The target was a ferritin-like diiron domain-containing protein from Planctomycetia.

Target sequence: MRDTIDEASEESFPASDAPAWIRPGNRELALSLSTFHEKENDTVSVQTQQATSHRSEARHGDHDIQTVARDALVAGLNQDLAGEYQAILMYSHYAAKLTGPCRGELRSLFQAEITDELGHAQFLADKIAALGEEPTTQARRVEPADHPREMLQNALAAEKQAIADYGERLRQAEDYGDIGLKVALENQIADETRHKEELERILTGWGMN

Starting minibinder: LTDAQLDFLAWLAKNIDEEYAEGFSRFLAFLIEAARESGSDDDESRRVERRLRRIERAFLRRIAS

Modelled complex:
Amino acid sequence: MRDTIDEASEESFPASDAPAWIRPGNRELALSLSTFHEKENDTVSVQTQQATSHRSEARHGDHDIQTVARDALVAGLNQDLAGEYQAILMYSHYAAKLTGPCRGELRSLFQAEITDELGHAQFLADKIAALGEEPTTQARRVEPADHPREMLQNALAAEKQAIADYGERLRQAEDYGDIGLKVALENQIADETRHKEELERILTGWGMN
Amino acid sequence: LTDAQLDFLAWLAKNIDEEYAEGFSRFLAFLIEAARESGSDDDESRRVERRLRRIERAFLRRIAS
Repeated sequence: MRDTIDEASEESFPASDAPAWIRPGNRELALSLSTFHEKENDTVSVQTQQATSHRSEARHGDHDIQTVARDALVAGLNQDLAGEYQAILMYSHYAAKLTGPCRGELRSLFQAEITDELGHAQFLADKIAALGEEPTTQARRVEPADHPREMLQNALAAEKQAIADYGERLRQAEDYGDIGLKVALENQIADETRHKEELERILTGWGMN
Repeated sequence: LTDAQLDFLAWLAKNIDEEYAEGFSRFLAFLIEAARESGSDDDESRRVERRLRRIERAFLRRIAS
């Protein structure tokens, strides 16, 4: 009788499933989001810009303006991402707490919203990484609610905030000169507007007055 | 769910701050239940459910440590 060990290296993990954007600044990001010839700054630029002694103010000024616009855009995109995390967590939290005769219909509504907001969050994170920055892992606070009407009112407020935020982001994307981002933000505004209008119709019929 | 959304969920499971752990657990459980409800004969829904369960296990191990 022998018996020692054996050993189990039975872990067959599909490497192709590794999240592409978990490696920021990589392939999927480089594909089409950047309109700059210099897509990344992770290392190069050596933390400096080119400066010359000849009236370089004009060129230096252009660089500073683009950098300020880029920084403002990234800060805004991260705020929007935190809002998408809030929406995802809020709808999941509310769906778990739903009771009463509206549970089935509202749960289906919240599930559809979660799917849309997940797509928005994924896009924002990919874009922030494409700009060479770190996507946030912070979420805005989820307001507690126990009553379905209160849940719907909180959701409506969140959708209105998202539309306003994306409107400002649209302006920042235009100022930065990123047309592809502008188009994507317009699509997200359309999604959030549909969500908002659906909630408004439900609340109007809910008799919230 | 698309493969890109599943990749993003895997990233969130590794990176979302632990203060959101309860909410994120409920979110994953919700998605898993939805995939199960739609997928009894659909290979794609089964694949999505299996991927979501792996993501959930990795997440729960991270927050348990």

All structures and outcomes here come from computational prediction, and none was measured.

The first round tried I63M in the binder's third helix, where Ile63 had no consistent contact with the target. The prediction was essentially unchanged, and the starting sequence remained the working design. Met63 did not engage the target either, which probably explains the indifference.

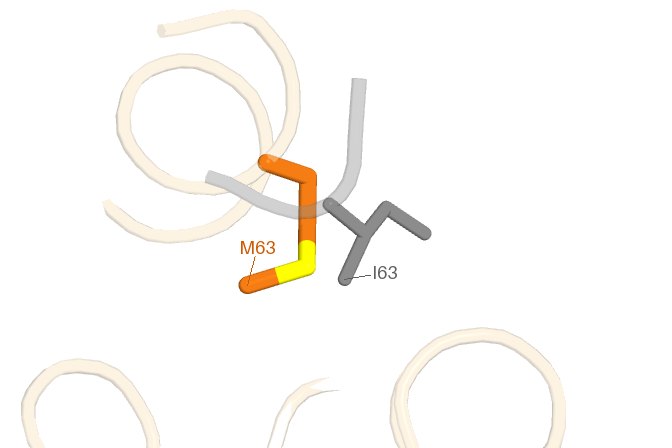
Close-up of I63M, with the old side chain gray and the new one orange; target residues, blue in the close-ups, are too distant to appear here. These views use one predicted model apiece and draw its polar contacts as dashes; the description keeps to bonds found in a majority of the models.

Round 2 made the edit W11L in the first helix, where Trp11 lay against the target's Trp21, Ile22 and Thr137. The result was a large predicted loss, so the tryptophan stayed. The variant could not be placed reliably on the target, leaving no new contacts to interpret. Leucine may simply be too small to cover the surface that the broad indole ring spanned.

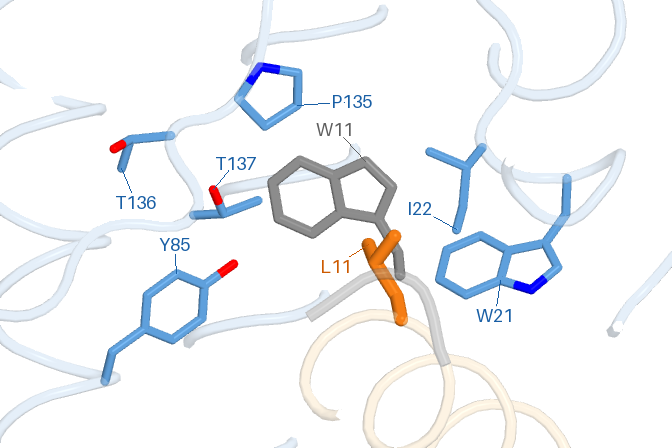
W11L beside target residues Trp21, Ile22, Tyr85 and Pro135 to Thr137.

Next came Y20F in a binder loop. Tyr20 rested on the target's Leu89, Gln138 and Ala139, with hydrogen bonds to Gln138 and the Ala139 backbone. This edit was computed to be favorable and entered the working design. In a shifted pose, Phe20 kept the same packing partners without the hydrogen bonds. The ring was probably the useful part: a hydroxyl must shed water to enter an interface, and its new bonds do not always repay that cost.

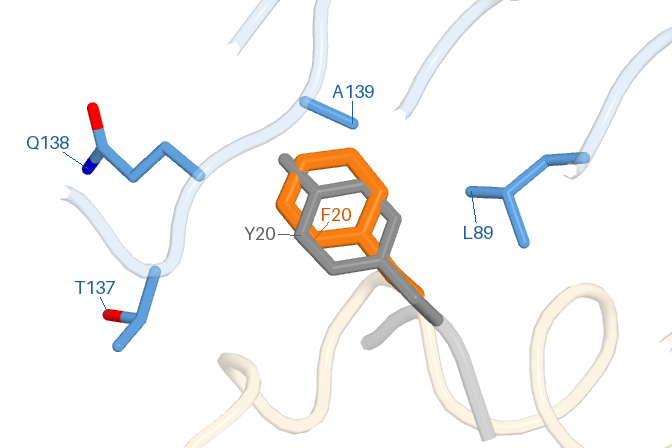
Y20F with target residues Leu89, Thr137, Gln138 and Ala139.

Round 4 combined F8M/L12A/E33M. On the binder's first helix, Phe8 touched the target's Tyr85, Leu118, Ala121, Gln122 and Ala125, and Leu12 also met Tyr85. On its second helix, Glu33 formed a salt bridge with target Arg107. The set brought a large predicted loss and was discarded. No trustworthy pose emerged. Removing an aromatic ring, hydrophobic bulk or a charge could each have hurt, and their effects cannot be separated.

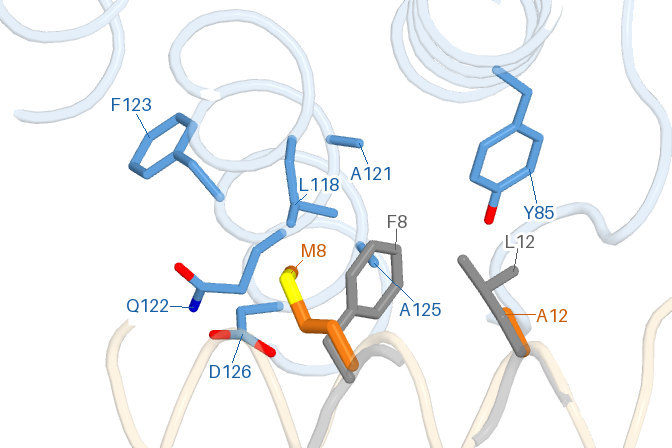
F8M/L12A laid onto the earlier design's pose, near target residues including Tyr85, Leu118, Ala121, Gln122 and Ala125.

In round 5, I16Q replaced a binder loop isoleucine that only grazed target Thr137. It was computed to be strongly unfavorable, and Ile16 was retained. Gln16 was just as peripheral, but the binder moved: its Asn15 backbone hydrogen-bonded to Thr137, while its Asp17 and Phe20 gained packing against target Gln138 and Tyr85, respectively. These contacts do not explain the loss.

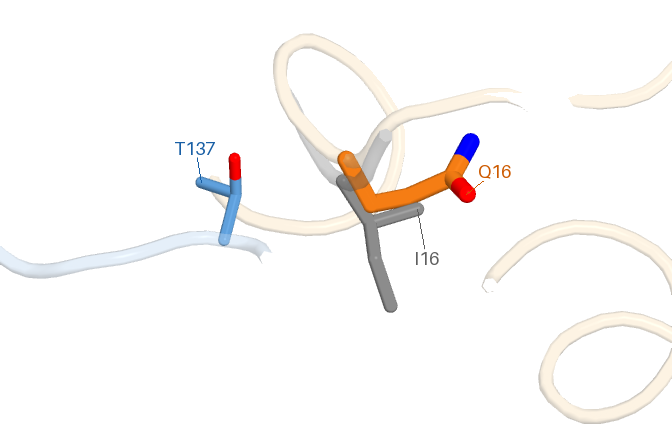
I16Q near target Thr137, with the old binder laid onto the new pose.

Round 6 tested L12M/F20Y/F27I. Binder Leu12 touched target Tyr85, and Phe20 sat against the target's Leu89, Gln138 and Ala139. Phe27, in the binder's second helix, covered the target's Ile88, Ser92, Ile114 and Leu118. A large predicted loss followed, and none of the edits was kept. Met12 still met Tyr85, Tyr20 packed against Leu89 and Ala139 and bonded to the latter's backbone, and Ile27 reached only Ile88 and Ser92. The altered pose also cost binder Asp17 its backbone hydrogen bond and packing with target Thr137. Undoing Y20F plausibly contributed, but no single edit can take the blame.

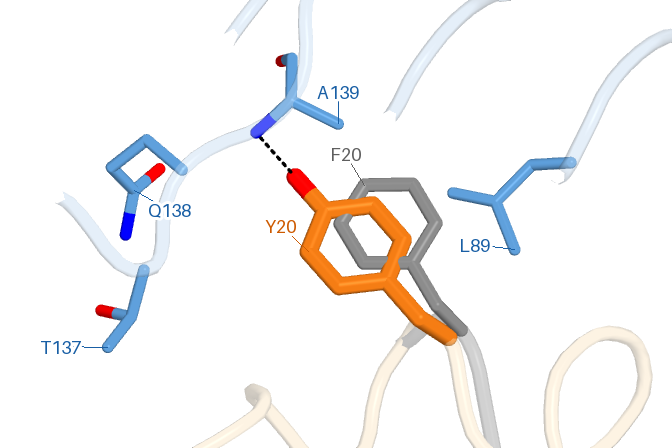
F20Y with target Leu89 and Thr137 to Ala139, the old binder laid onto the new pose.

Round 7 changed the same loop position alone, with F20M replacing the ring that contacted the target's Leu89, Gln138 and Ala139. This was computed to be unfavorable, so Phe20 stayed. Met20 held only Ala139. As the pose adjusted, binder Phe30 lost target Arg107, although the binder's Asn15 backbone gained a hydrogen bond to target Thr137. A flat, rigid ring seems to fill this site better than a flexible chain.

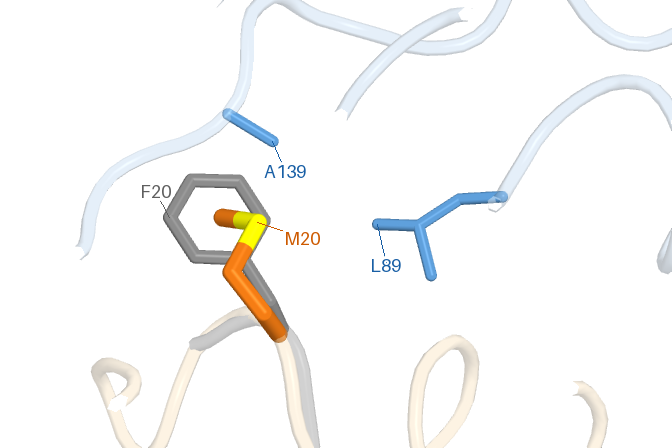
F20M near target Leu89 and Ala139, with the old binder superimposed on the new pose.

G23A, in round 8, added a methyl group to the second helix where Gly23 had only skimmed target Leu89. The predicted effect was neutral, and the edit was not adopted. Ala23 did settle against Leu89 as the pose moved, but that small contact apparently added little.

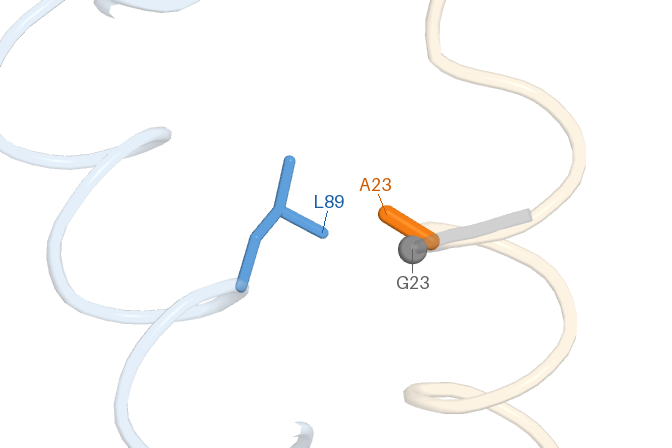
G23A next to target Leu89.

Round 9 tried N15V in the first helix, where Asn15 made marginal contact with target Thr137. It gave a predicted loss and was dropped. Val15 packed against Thr137, while binder Trp11 lost that contact in the shifted pose. The branched valine may have displaced a more useful interaction.

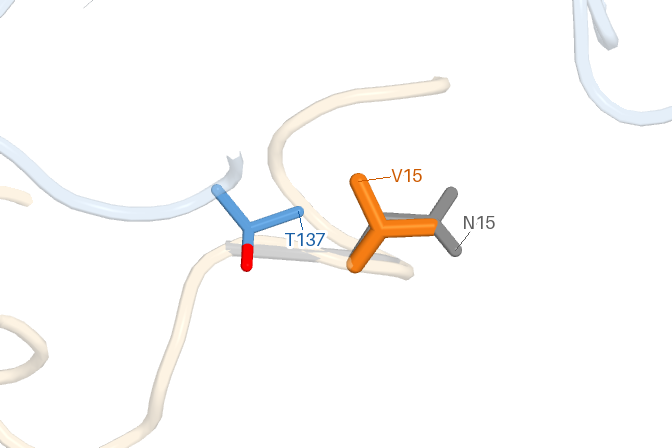
N15V beside target Thr137, with the old binder laid onto the new pose.

Round 10 brought L9I/D17S/R26K. Binder Leu9 touched target Leu118, and binder Arg26 hydrogen-bonded to target His93. The loop's Asp17 packed against target Thr137 and bonded to it and Gln138, including a backbone-to-backbone link with Thr137. The prediction hardly moved, and the working design stood. Ile9 kept Leu118, Ser17 kept the backbone link and the Gln138 bond, and Lys26 leaned on His93. With the binder repositioned, its Ala4 and Asn15 backbones bonded to target Gln122 and Thr137, respectively, perhaps offsetting what was lost.

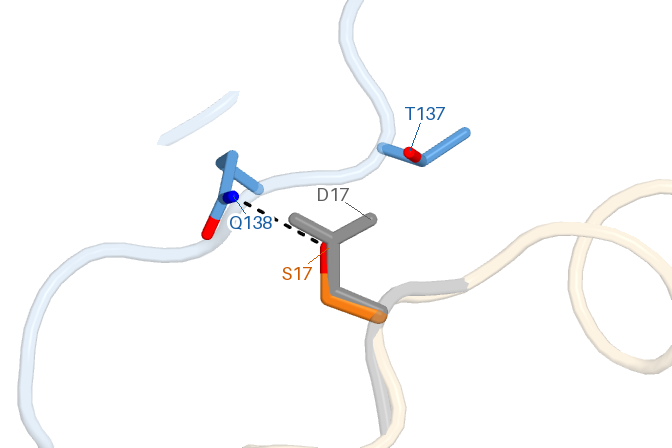
D17S with target Thr137 and Gln138, the old binder superimposed on the new pose.

In round 11, F27L replaced the ring lying across the target's Ile88, Ser92, Ile114 and Leu118. The outcome was a predicted gain, and the edit was carried forward. Leu27 gave up Leu118 but kept the others. In the new pose, binder Gln5 hydrogen-bonded to the backbone of target Thr115, and binder Ala34 reached target Gln111. A smaller hydrophobe may have let the helices seat better. Isoleucine, which branches nearer the backbone, had appeared here only alongside other edits, so round 6 offers no clean comparison.

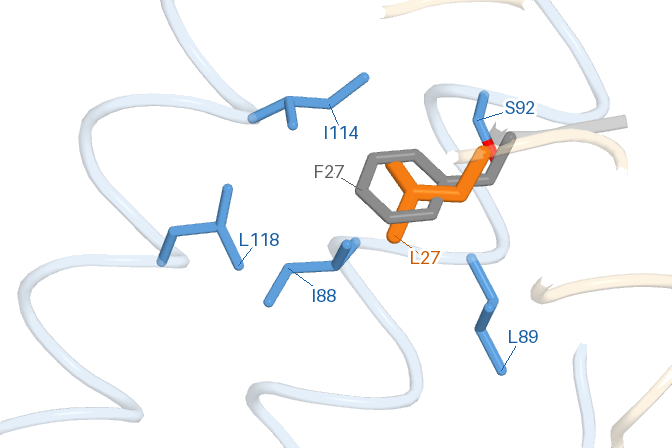
F27L among target residues Ile88, Leu89, Ser92, Ile114 and Leu118.

Round 12 introduced A4K/G23Q/R26E. Ala4 had brushed the target's Trp21 and Gln122, Gly23 had brushed its Leu89 and Ser92, and Arg26 had both packed against and hydrogen-bonded to its His93. Together the edits were computed to be favorable, and all joined the working design. Lys4 now rested on Gln122 and Gln23 on Leu89, while Glu26 kept both kinds of contact with His93. Leu89 also exchanged binder Phe20 for Leu27 as a neighbor. Longer side chains may have filled gaps at the rim, though no edit was tested alone.

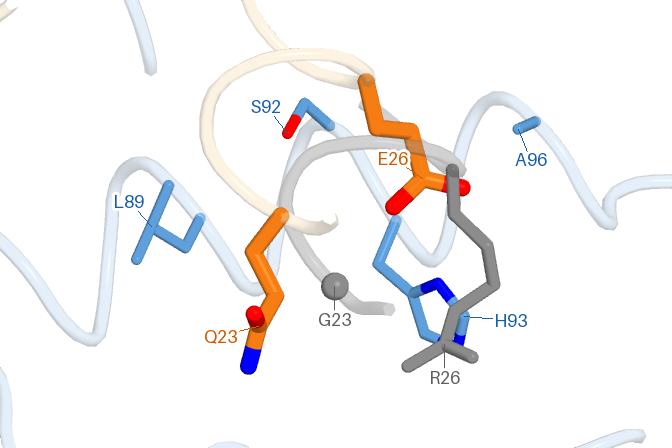
R26E/G23Q with target residues Leu89, Ser92, His93 and Ala96.

S25R followed in round 13, at a second-helix serine with no lasting target contact. Neither a gain nor a loss was predicted, and Ser25 remained. The pose shifted, but Arg25 found no stable partner, suggesting that this position lies outside the interface.

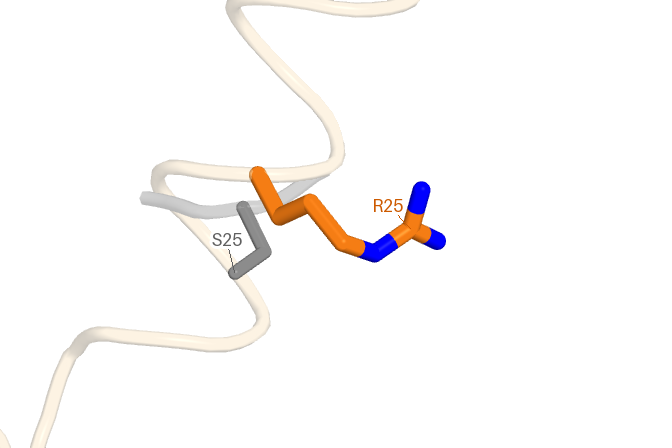
S25R, with no target residue near enough to be drawn.

Round 14 tested A34V, where Ala34 touched target Gln111. It was computed to be neutral and was left out. Val34 met the same residue, so the extra bulk seems to have been tolerated without finding anything new.

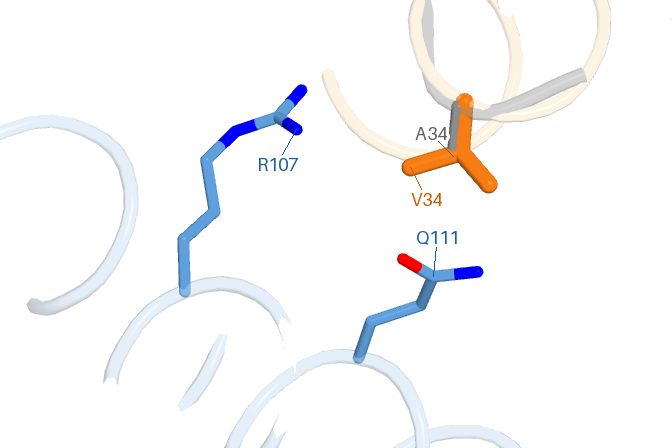
A34V near target Arg107 and Gln111.

Round 15 grouped F8L/A34V/R54E. Phe8 then contacted the target's Tyr85, Ala121, Gln122 and Ala125, Ala34 met its Gln111, and Arg54 in the binder's third helix had no regular target partner. The variant was predicted to be about level with the working design and did not replace it. Leu8 retained Ala121 and Gln122, Val34 retained Gln111, and Glu54 stayed uninvolved. A change in pose brought binder Asp7, Trp11 and Leu12 against target Trp21, Ala18 and Thr137, respectively, but broke the hydrogen bonds from binder Gln5 to Thr115 and from binder Asp17 to Thr137. These trades may have roughly cancelled.

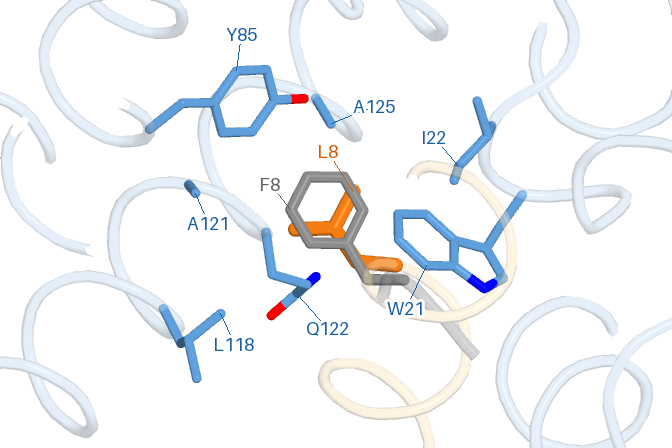
F8L with target residues including Trp21, Tyr85, Leu118, Ala121, Gln122 and Ala125.

In round 16, Q5D replaced a first-helix glutamine that bonded to the target's Thr115 backbone and lay against its Leu118 and Gly119. The prediction showed no appreciable change, and Gln5 was kept. The shorter Asp5 only grazed those residues and target Gln122, while a shift brought binder Leu27 against target Ile114. The glutamine's hydrogen bond therefore looks dispensable.

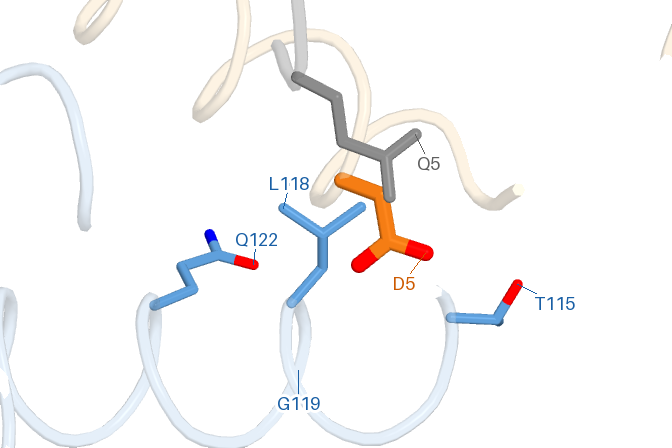
Q5D beside target Thr115, Leu118, Gly119 and Gln122.

Round 17 tried A35E in the second helix, where Ala35 had no persistent contact with the target. The computed outcome was about even, leaving the working design as it was. Although the pose moved, Glu35 also stayed unengaged, so its charge probably had little to act on.

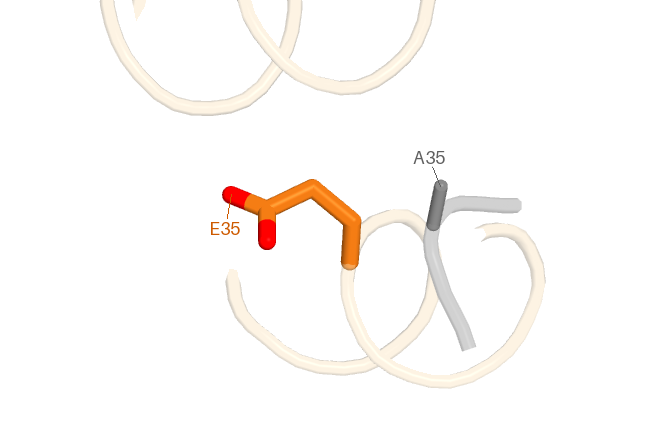
A35E, with no target residue within drawing distance.

The best design overall came from round 12. It carried A4K/Y20F/G23Q/R26E/F27L, had a confidently modelled interface and represented a large predicted gain over the start.

Final minibinder: LTDKQLDFLAWLAKNIDEEFAEQFSELLAFLIEAARESGSDDDESRRVERRLRRIERAFLRRIAS

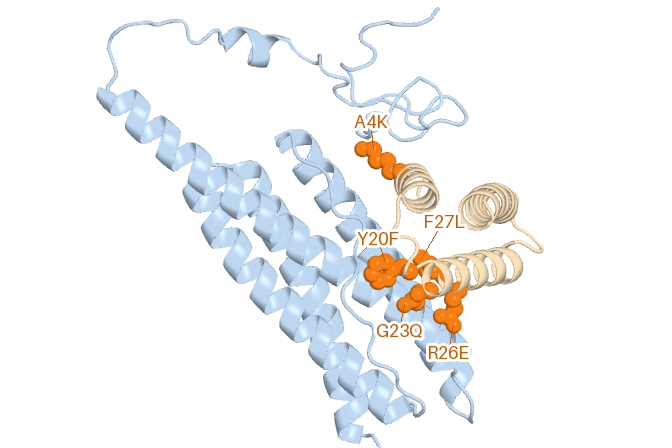
The final complex, with the target pale blue, the binder pale orange and side chains that differ from the start as orange spheres.

For this target, the predictions favored hydrophobic packing from the binder's first two helices and the loop between them. The clearest preferences were tryptophan over leucine at position 11, against target Ile22 and Thr137; phenylalanine over tyrosine or methionine at 20, against target Gln138 and Ala139; and leucine over phenylalanine at 27, against target Ile88, Leu89 and Ser92. Binder Phe8 and Leu12 covered target Tyr85, Leu9 met target Leu118, and Phe30 spanned the target's Ala95, Arg107, Gln111 and Ile114, though none of these binder positions was tested alone.

Around that core, the favored design used polar side chains. Lys4, Gln23 and Glu26, supported only as a set, met target Gln122, Leu89 and His93. Binder Asp17 bonded to target Thr137 and Gln138, and a binder glutamate paired with target Arg107 (Glu33 at the start, Glu37 in the final model).

The predictions argued against W11L, F20M, N15V and I16Q, the latter two showing that even lightly contacting positions can be sensitive, and against the combinations F8M/L12A/E33M and L12M/F20Y/F27I. Edits away from the interface offered no predicted benefit, and extra hydrogen bonds were no guarantee of a predicted gain.